# Side-chain swaps in a minibinder against a nucleotidyltransferase domain protein

The target was a polymerase beta nucleotidyltransferase domain-containing protein from unclassified Candidatus Omnitrophota; the sequence used may represent a single domain.

Target sequence: MNDLISKLKSKLTPVFSQDSKIISAYVFGSSIQGLTHPKSDIDLAILVSFDKKFSLDDLLNLEVKITLALKTENYDLIVLNNAPLTLKFRIISEGIIIYNANDKIRCDFEERVMQEYYDFLPRLKEFNSEYFSALRENYLK

Starting minibinder, 86 residues: SLERLLRLMEEIFRRWKDGKRAADQIIALLKIMRKRMRRAGEDTRIVEALIRMLEEAQAEGYSSEELRVVIDEAIRILRDFIRENQ

The site centered on a helical stretch of the target, where nonpolar L56, L60, V64 and L68 lay among D57, N61, E63 and T67. Loop residue E73 and strand residues Y75 and D76 adjoined it. The binder faced this surface with the first two of its four helices. None of these binders was made or assayed, and all structures and binding effects are computed predictions. Each mutant was compared with its parent, the best design up to that point.

## 1. L5F

L5, in binder helix 1, had no steady contact with the target. L5F left the predicted hold on the target far tighter. The new ring packed against target L60, while binder L8 gained target N61 and binder L29 gained L60. Binder A28 and R36 lost target V64 and L60, respectively. The larger side chain probably covered nonpolar surface that leucine had missed. This mutant became the parent.

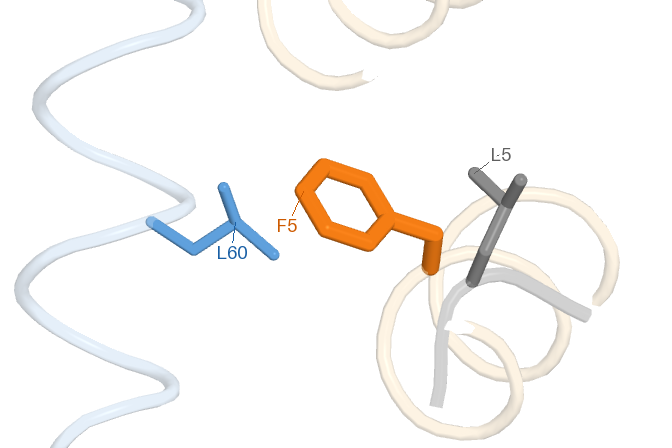
L5F beside target L60, with the old side chain gray, the new one orange and target residues blue. Each close-up shows one of several predicted models, with close polar atoms joined by dashes; the description keeps to bonds found in a majority of the models.

## 2. E48S

Binder E48, in helix 3, made no lasting target contact. When introduced, E48S had no appreciable effect on predicted binding and was not kept. Serine did not engage the target either.

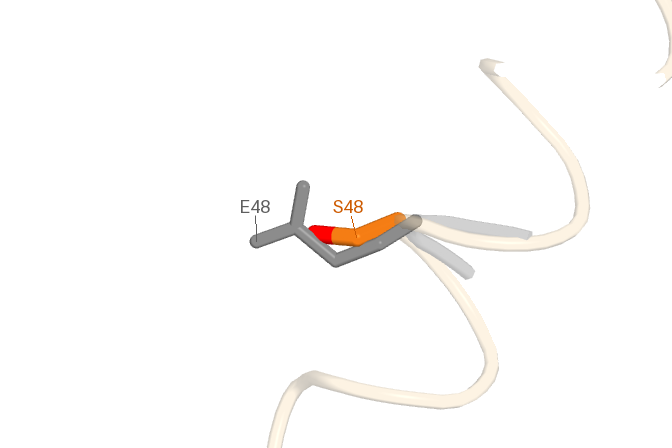
E48S, with no target residue near enough to draw.

## 3. R4Y

Binder R4, in helix 1, lay against target L56 and L60 and formed a salt bridge with D57. With R4Y, the binder was predicted to rank far below the parent. Tyrosine retained only L56, and binder L29 lost target L60. Giving up the charge pair and some coverage of L60, with nothing gained elsewhere, was the likely cost.

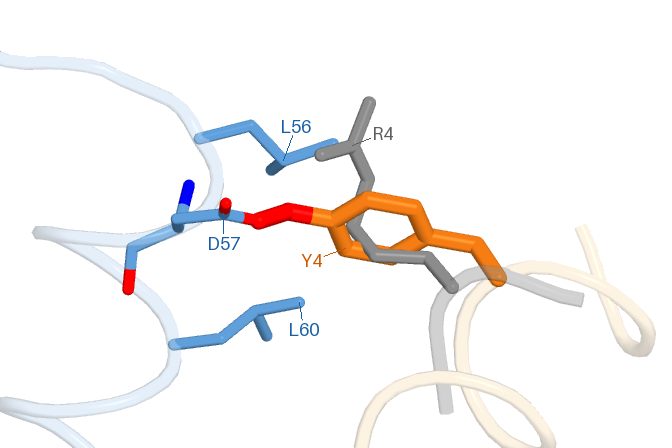
R4Y with target L56, D57 and L60.

## 4. R4W, F5W and L8D

These helix 1 residues all touched target L60; binder R4 also engaged L56 and D57, and binder L8 reached N61. Together, the swaps left the modelled hold far looser. The mutant could not be placed reliably on the target. Two bulky rings and a carboxylate may have been incompatible with the leucine patch, although no swap could be blamed individually.

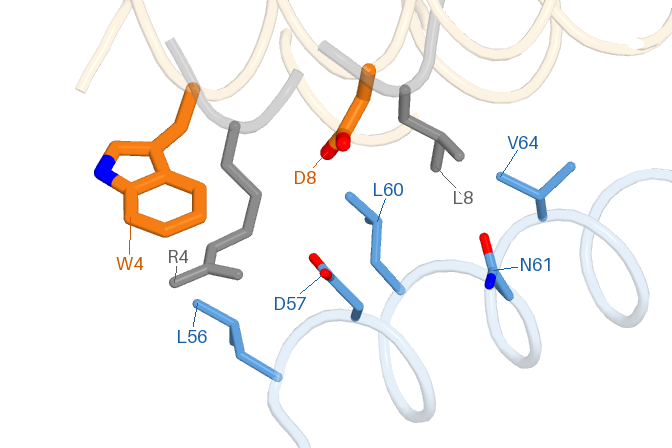
R4W and L8D with target L56, D57, L60, N61 and V64.

## 5. L2M

Binder L2, at the start of helix 1, had no stable partner on the target. Introducing L2M made essentially no difference to computed binding, and the parent was retained. Methionine likewise found no partner.

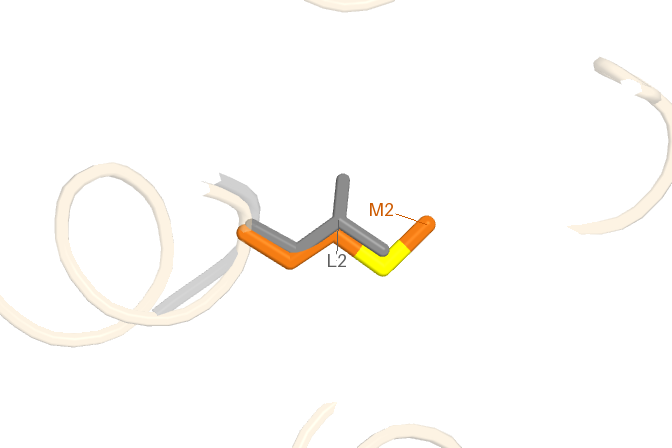
L2M, with no target residue within drawing range.

## 6. R4K

Binder R4 paired with target D57 and rested on L56 and L60. With R4K, the binder was expected to rank far below the parent. Lysine preserved the salt bridge and the L60 contact but lost L56. Positive charge alone therefore seemed insufficient to replace arginine, though this small change in contacts did not fully explain so large a drop.

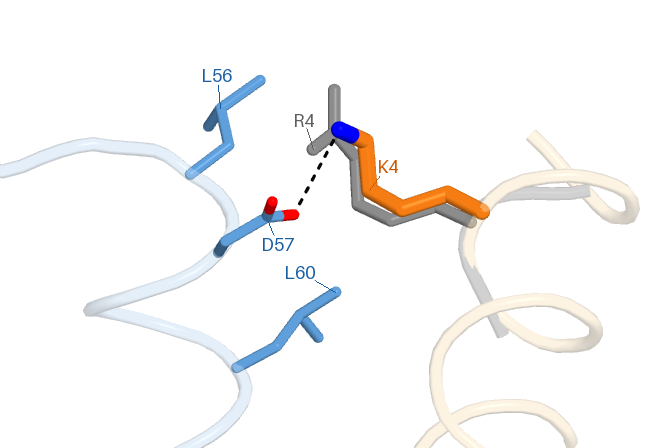
R4K with target L56, D57 and L60.

## 7. D24Y

Binder D24, in helix 2, only grazed target L68. D24Y left the predicted hold looser than the parent's. Tyrosine also just brushed L68, so its ring added no real packing. The contacts did not account for the decline.

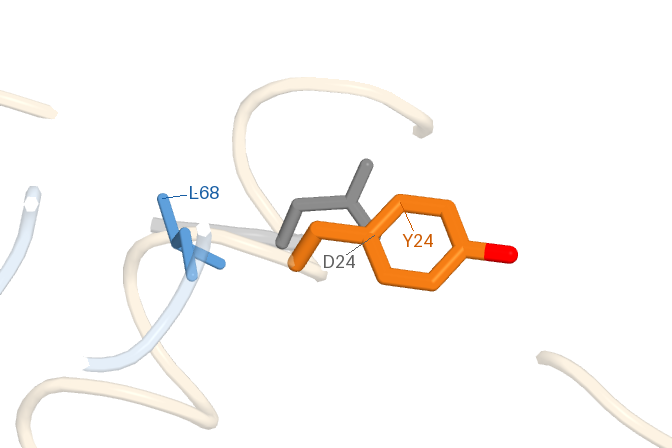
D24Y near target L68.

## 8. A28E, I32V and R39E

Along binder helix 2, A28 sat against target T67 and L68, I32 against E63 and V64, and R39 formed salt bridges with target D41 and D76. When introduced together, the swaps severely impaired predicted binding. No dependable bound arrangement emerged. The glutamates plausibly put charge beside L68 and repelled the target aspartates, while valine offered less nonpolar surface, but these effects were not separated.

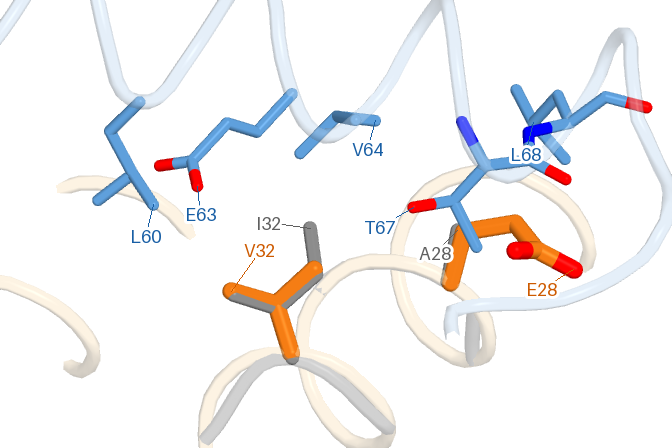
I32V and A28E laid onto the parent's pose, with target L60, E63, V64, T67 and L68.

## 9. F5I

Binder F5 rested on target L60. With F5I, the binder ranked below the parent in predicted binding. Isoleucine still touched L60, so the identity of the partner did not explain the loss. Since leucine had also fared worse here, the broad aromatic ring probably covered L60 better than either aliphatic side chain.

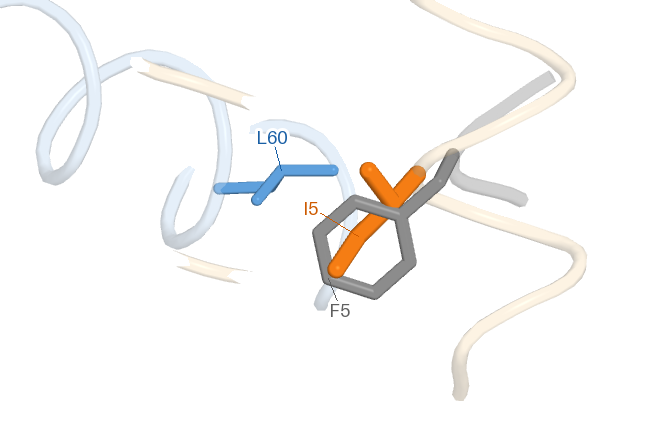
F5I beside target L60.

## 10. I32N

Binder I32 lay against target E63 and V64. I32N loosened the computed hold on the target. Asparagine stayed against E63 and hydrogen-bonded to its backbone and to target T67, but lost V64. Binder Q25 and A28 gained V64 and binder R36 gained L60, while binder L8 lost N61 and binder L29 lost L60. The hydrogen bonds apparently did not repay the cost of burying an amide in place of a hydrophobic group.

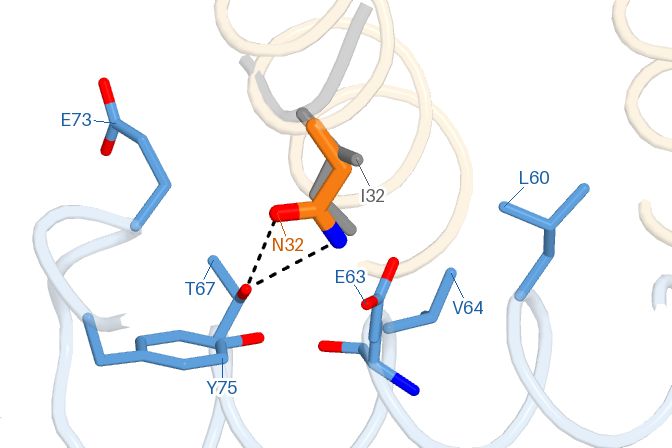
I32N with nearby target residues, including E63, V64 and T67.

## 11. I32L

Binder I32, which contacted target E63 and V64, was next exchanged for its isomer. Introducing I32L left predicted binding about the same, and the parent stood. Leucine kept both contacts, although binder R36 lost its salt bridge to target E63. Nonpolar character seemed to matter more here than exact branching.

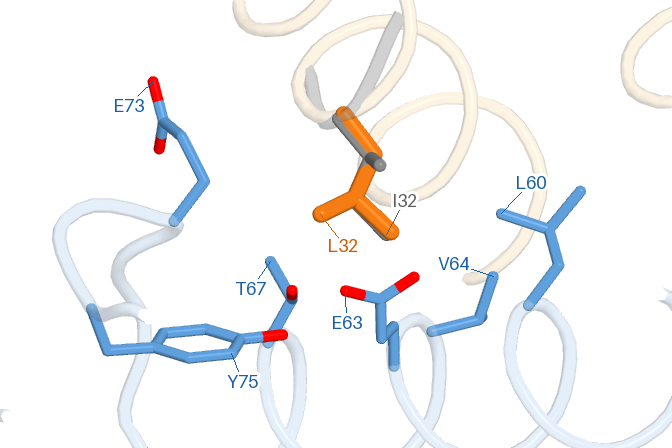
I32L with nearby target residues, including L60, E63 and V64.

## 12. A28L, L29F and R36A

In binder helix 2, A28 touched target T67 and L68, L29 touched L60 and V64, and R36 paired with E63. With these swaps, the binder was predicted to rank far below the parent. Its position on the target was uncertain. Enlarging two closely packed side chains may have pushed the helices apart, and alanine could not form the salt bridge; the share of each was unknown.

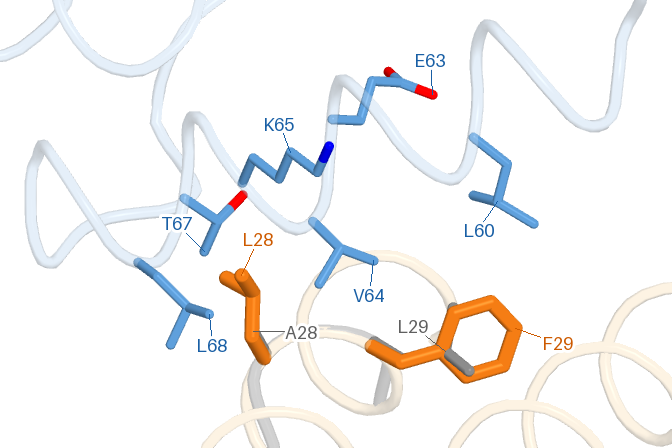
A28L and L29F laid onto the parent's pose, with target residues including L60, V64, T67 and L68.

## 13. R4T, Q25N and E60A

Binder R4 engaged target L56, D57 and L60, and binder Q25, in helix 2, lay on target L68. The binder's own E60, in helix 3, had no steady target contact. The swaps left the predicted hold tighter, and this mutant became the parent.

T4 only skimmed arginine's former partners, N25 packed against target V64, and A60 stayed out of contact. Binder A28 regained V64, while binder L8 lost N61 and binder L29 lost target L60. Closer seating around V64 may have offset the reduced contact at position 4, but no swap was examined alone. Arginine was thus dispensable in this combination, despite the results for R4Y and R4K.

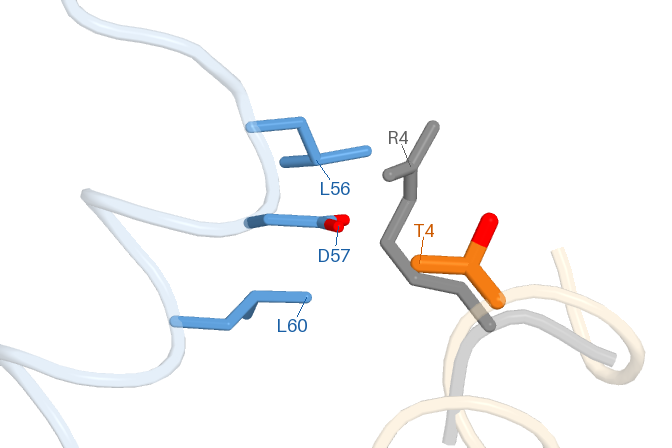
R4T with target L56, D57 and L60.

## 14. K17P, I26V and L50I

Binder K17 lay in a loop, I26 in helix 2 and L50 in helix 3, none in steady contact with the target. When introduced, the swaps had no clear effect on modelled binding and were not kept. The replacements also stayed off the interface, and the fold presumably accommodated them.

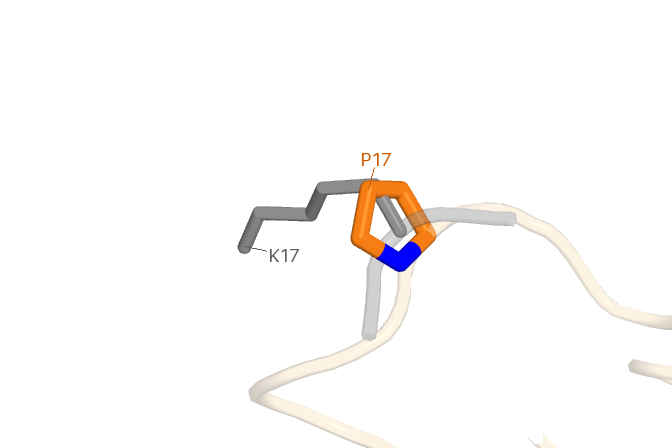
K17P, with no target residue close enough to show.

## 15. R83E

Binder R83, in helix 4, made no persistent target contact. With R83E, the binder was expected to rank alongside the parent, which was retained. Glutamate made none either, so the reversed charge was probably too remote to matter.

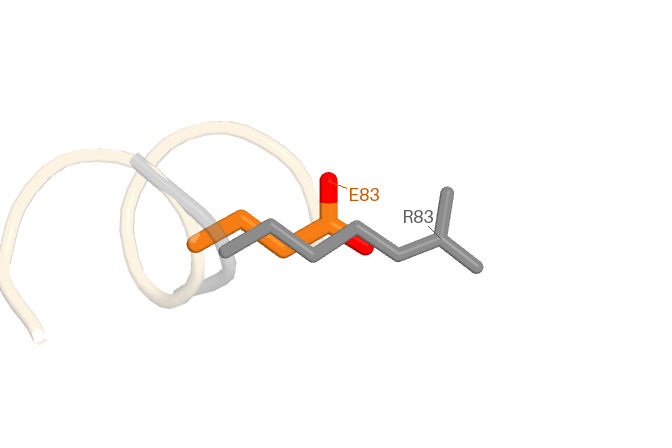
R83E, with no target residue near enough to draw.

## 16. A49G

Binder A49, in helix 3, lay outside the interface. A49G left the predicted hold much as it was and was not carried forward. Glycine also lacked a target partner, and its tendency to weaken helices had no evident consequence.

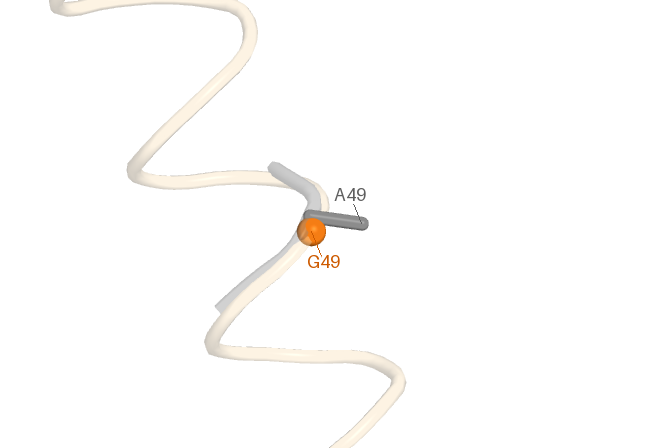
A49G, with no target residue within drawing range.

## 17. T4S, L8P and A28R

Binder T4 lightly brushed target L56, D57 and L60; binder L8 lay against D57 and L60, and binder A28 against V64, T67 and L68. Introducing the three swaps greatly impaired computed binding. No trustworthy complex was obtained. Proline may have distorted helix 1, and arginine may have overfilled alanine's space, but neither effect was isolated.

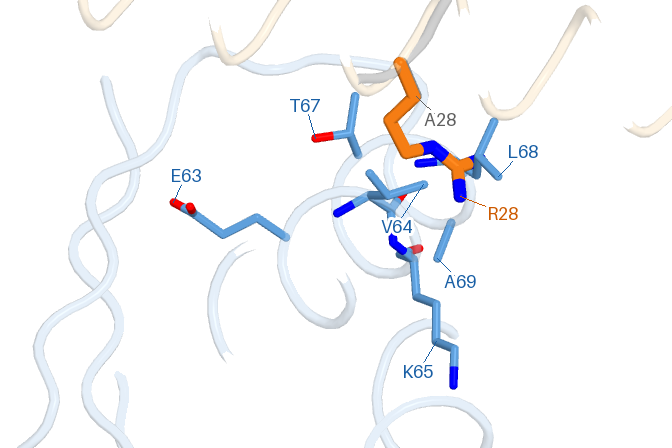
A28R laid onto the parent's pose, with target residues including V64, T67 and L68.

## Final design

Mutant 13 was the best overall. It carried R4T, L5F, Q25N and E60A, and its predicted binding was far better than that of the starting design, with a confidently modelled interface.

Final sequence: SLETFLRLMEEIFRRWKDGKRAADNIIALLKIMRKRMRRAGEDTRIVEALIRMLEEAQAAGYSSEELRVVIDEAIRILRDFIRENQ

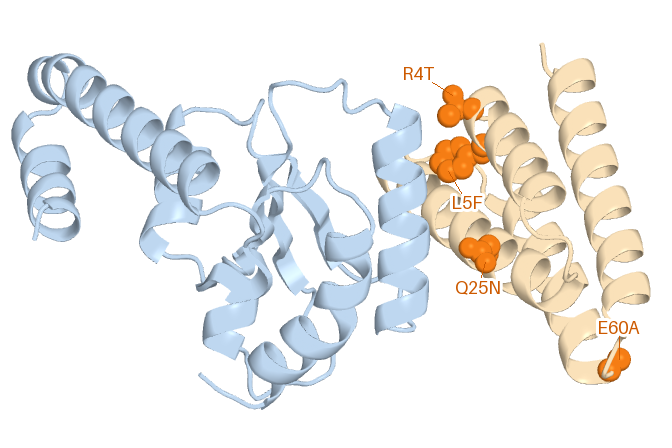
The final complex, with the target pale blue, the binder pale orange and side chains that differ from the start as orange spheres.

## What the target wants from a binder

The predictions favored nonpolar coverage of target L60 and V64. On the binder, this meant phenylalanine at position 5, leucines at 8 and 29, and isoleucine or leucine at 32. The best design also placed N25 against V64 and a small alanine at 28 against V64, T67 and L68. The preferences at 8, 25, 28 and 29 were less certain, because those positions changed only alongside others.

Basic binder residues met the acidic side chains around this patch: R7 paired with target D57, R34 with E73, R36 with E63 and R39 with D76. Binder K31 lay against E73, and binder K35 hydrogen-bonded to the backbone of E73 and Y75. Position 4 depended on context, with arginine far preferred to lysine or tyrosine, but threonine accepted alongside Q25N and E60A.

The predictions disfavored asparagine at binder position 32, tyrosine at 24, and combinations that brought bulk, acidic groups or proline into the contact face. Swaps confined to residues that stayed off the interface made little predicted difference.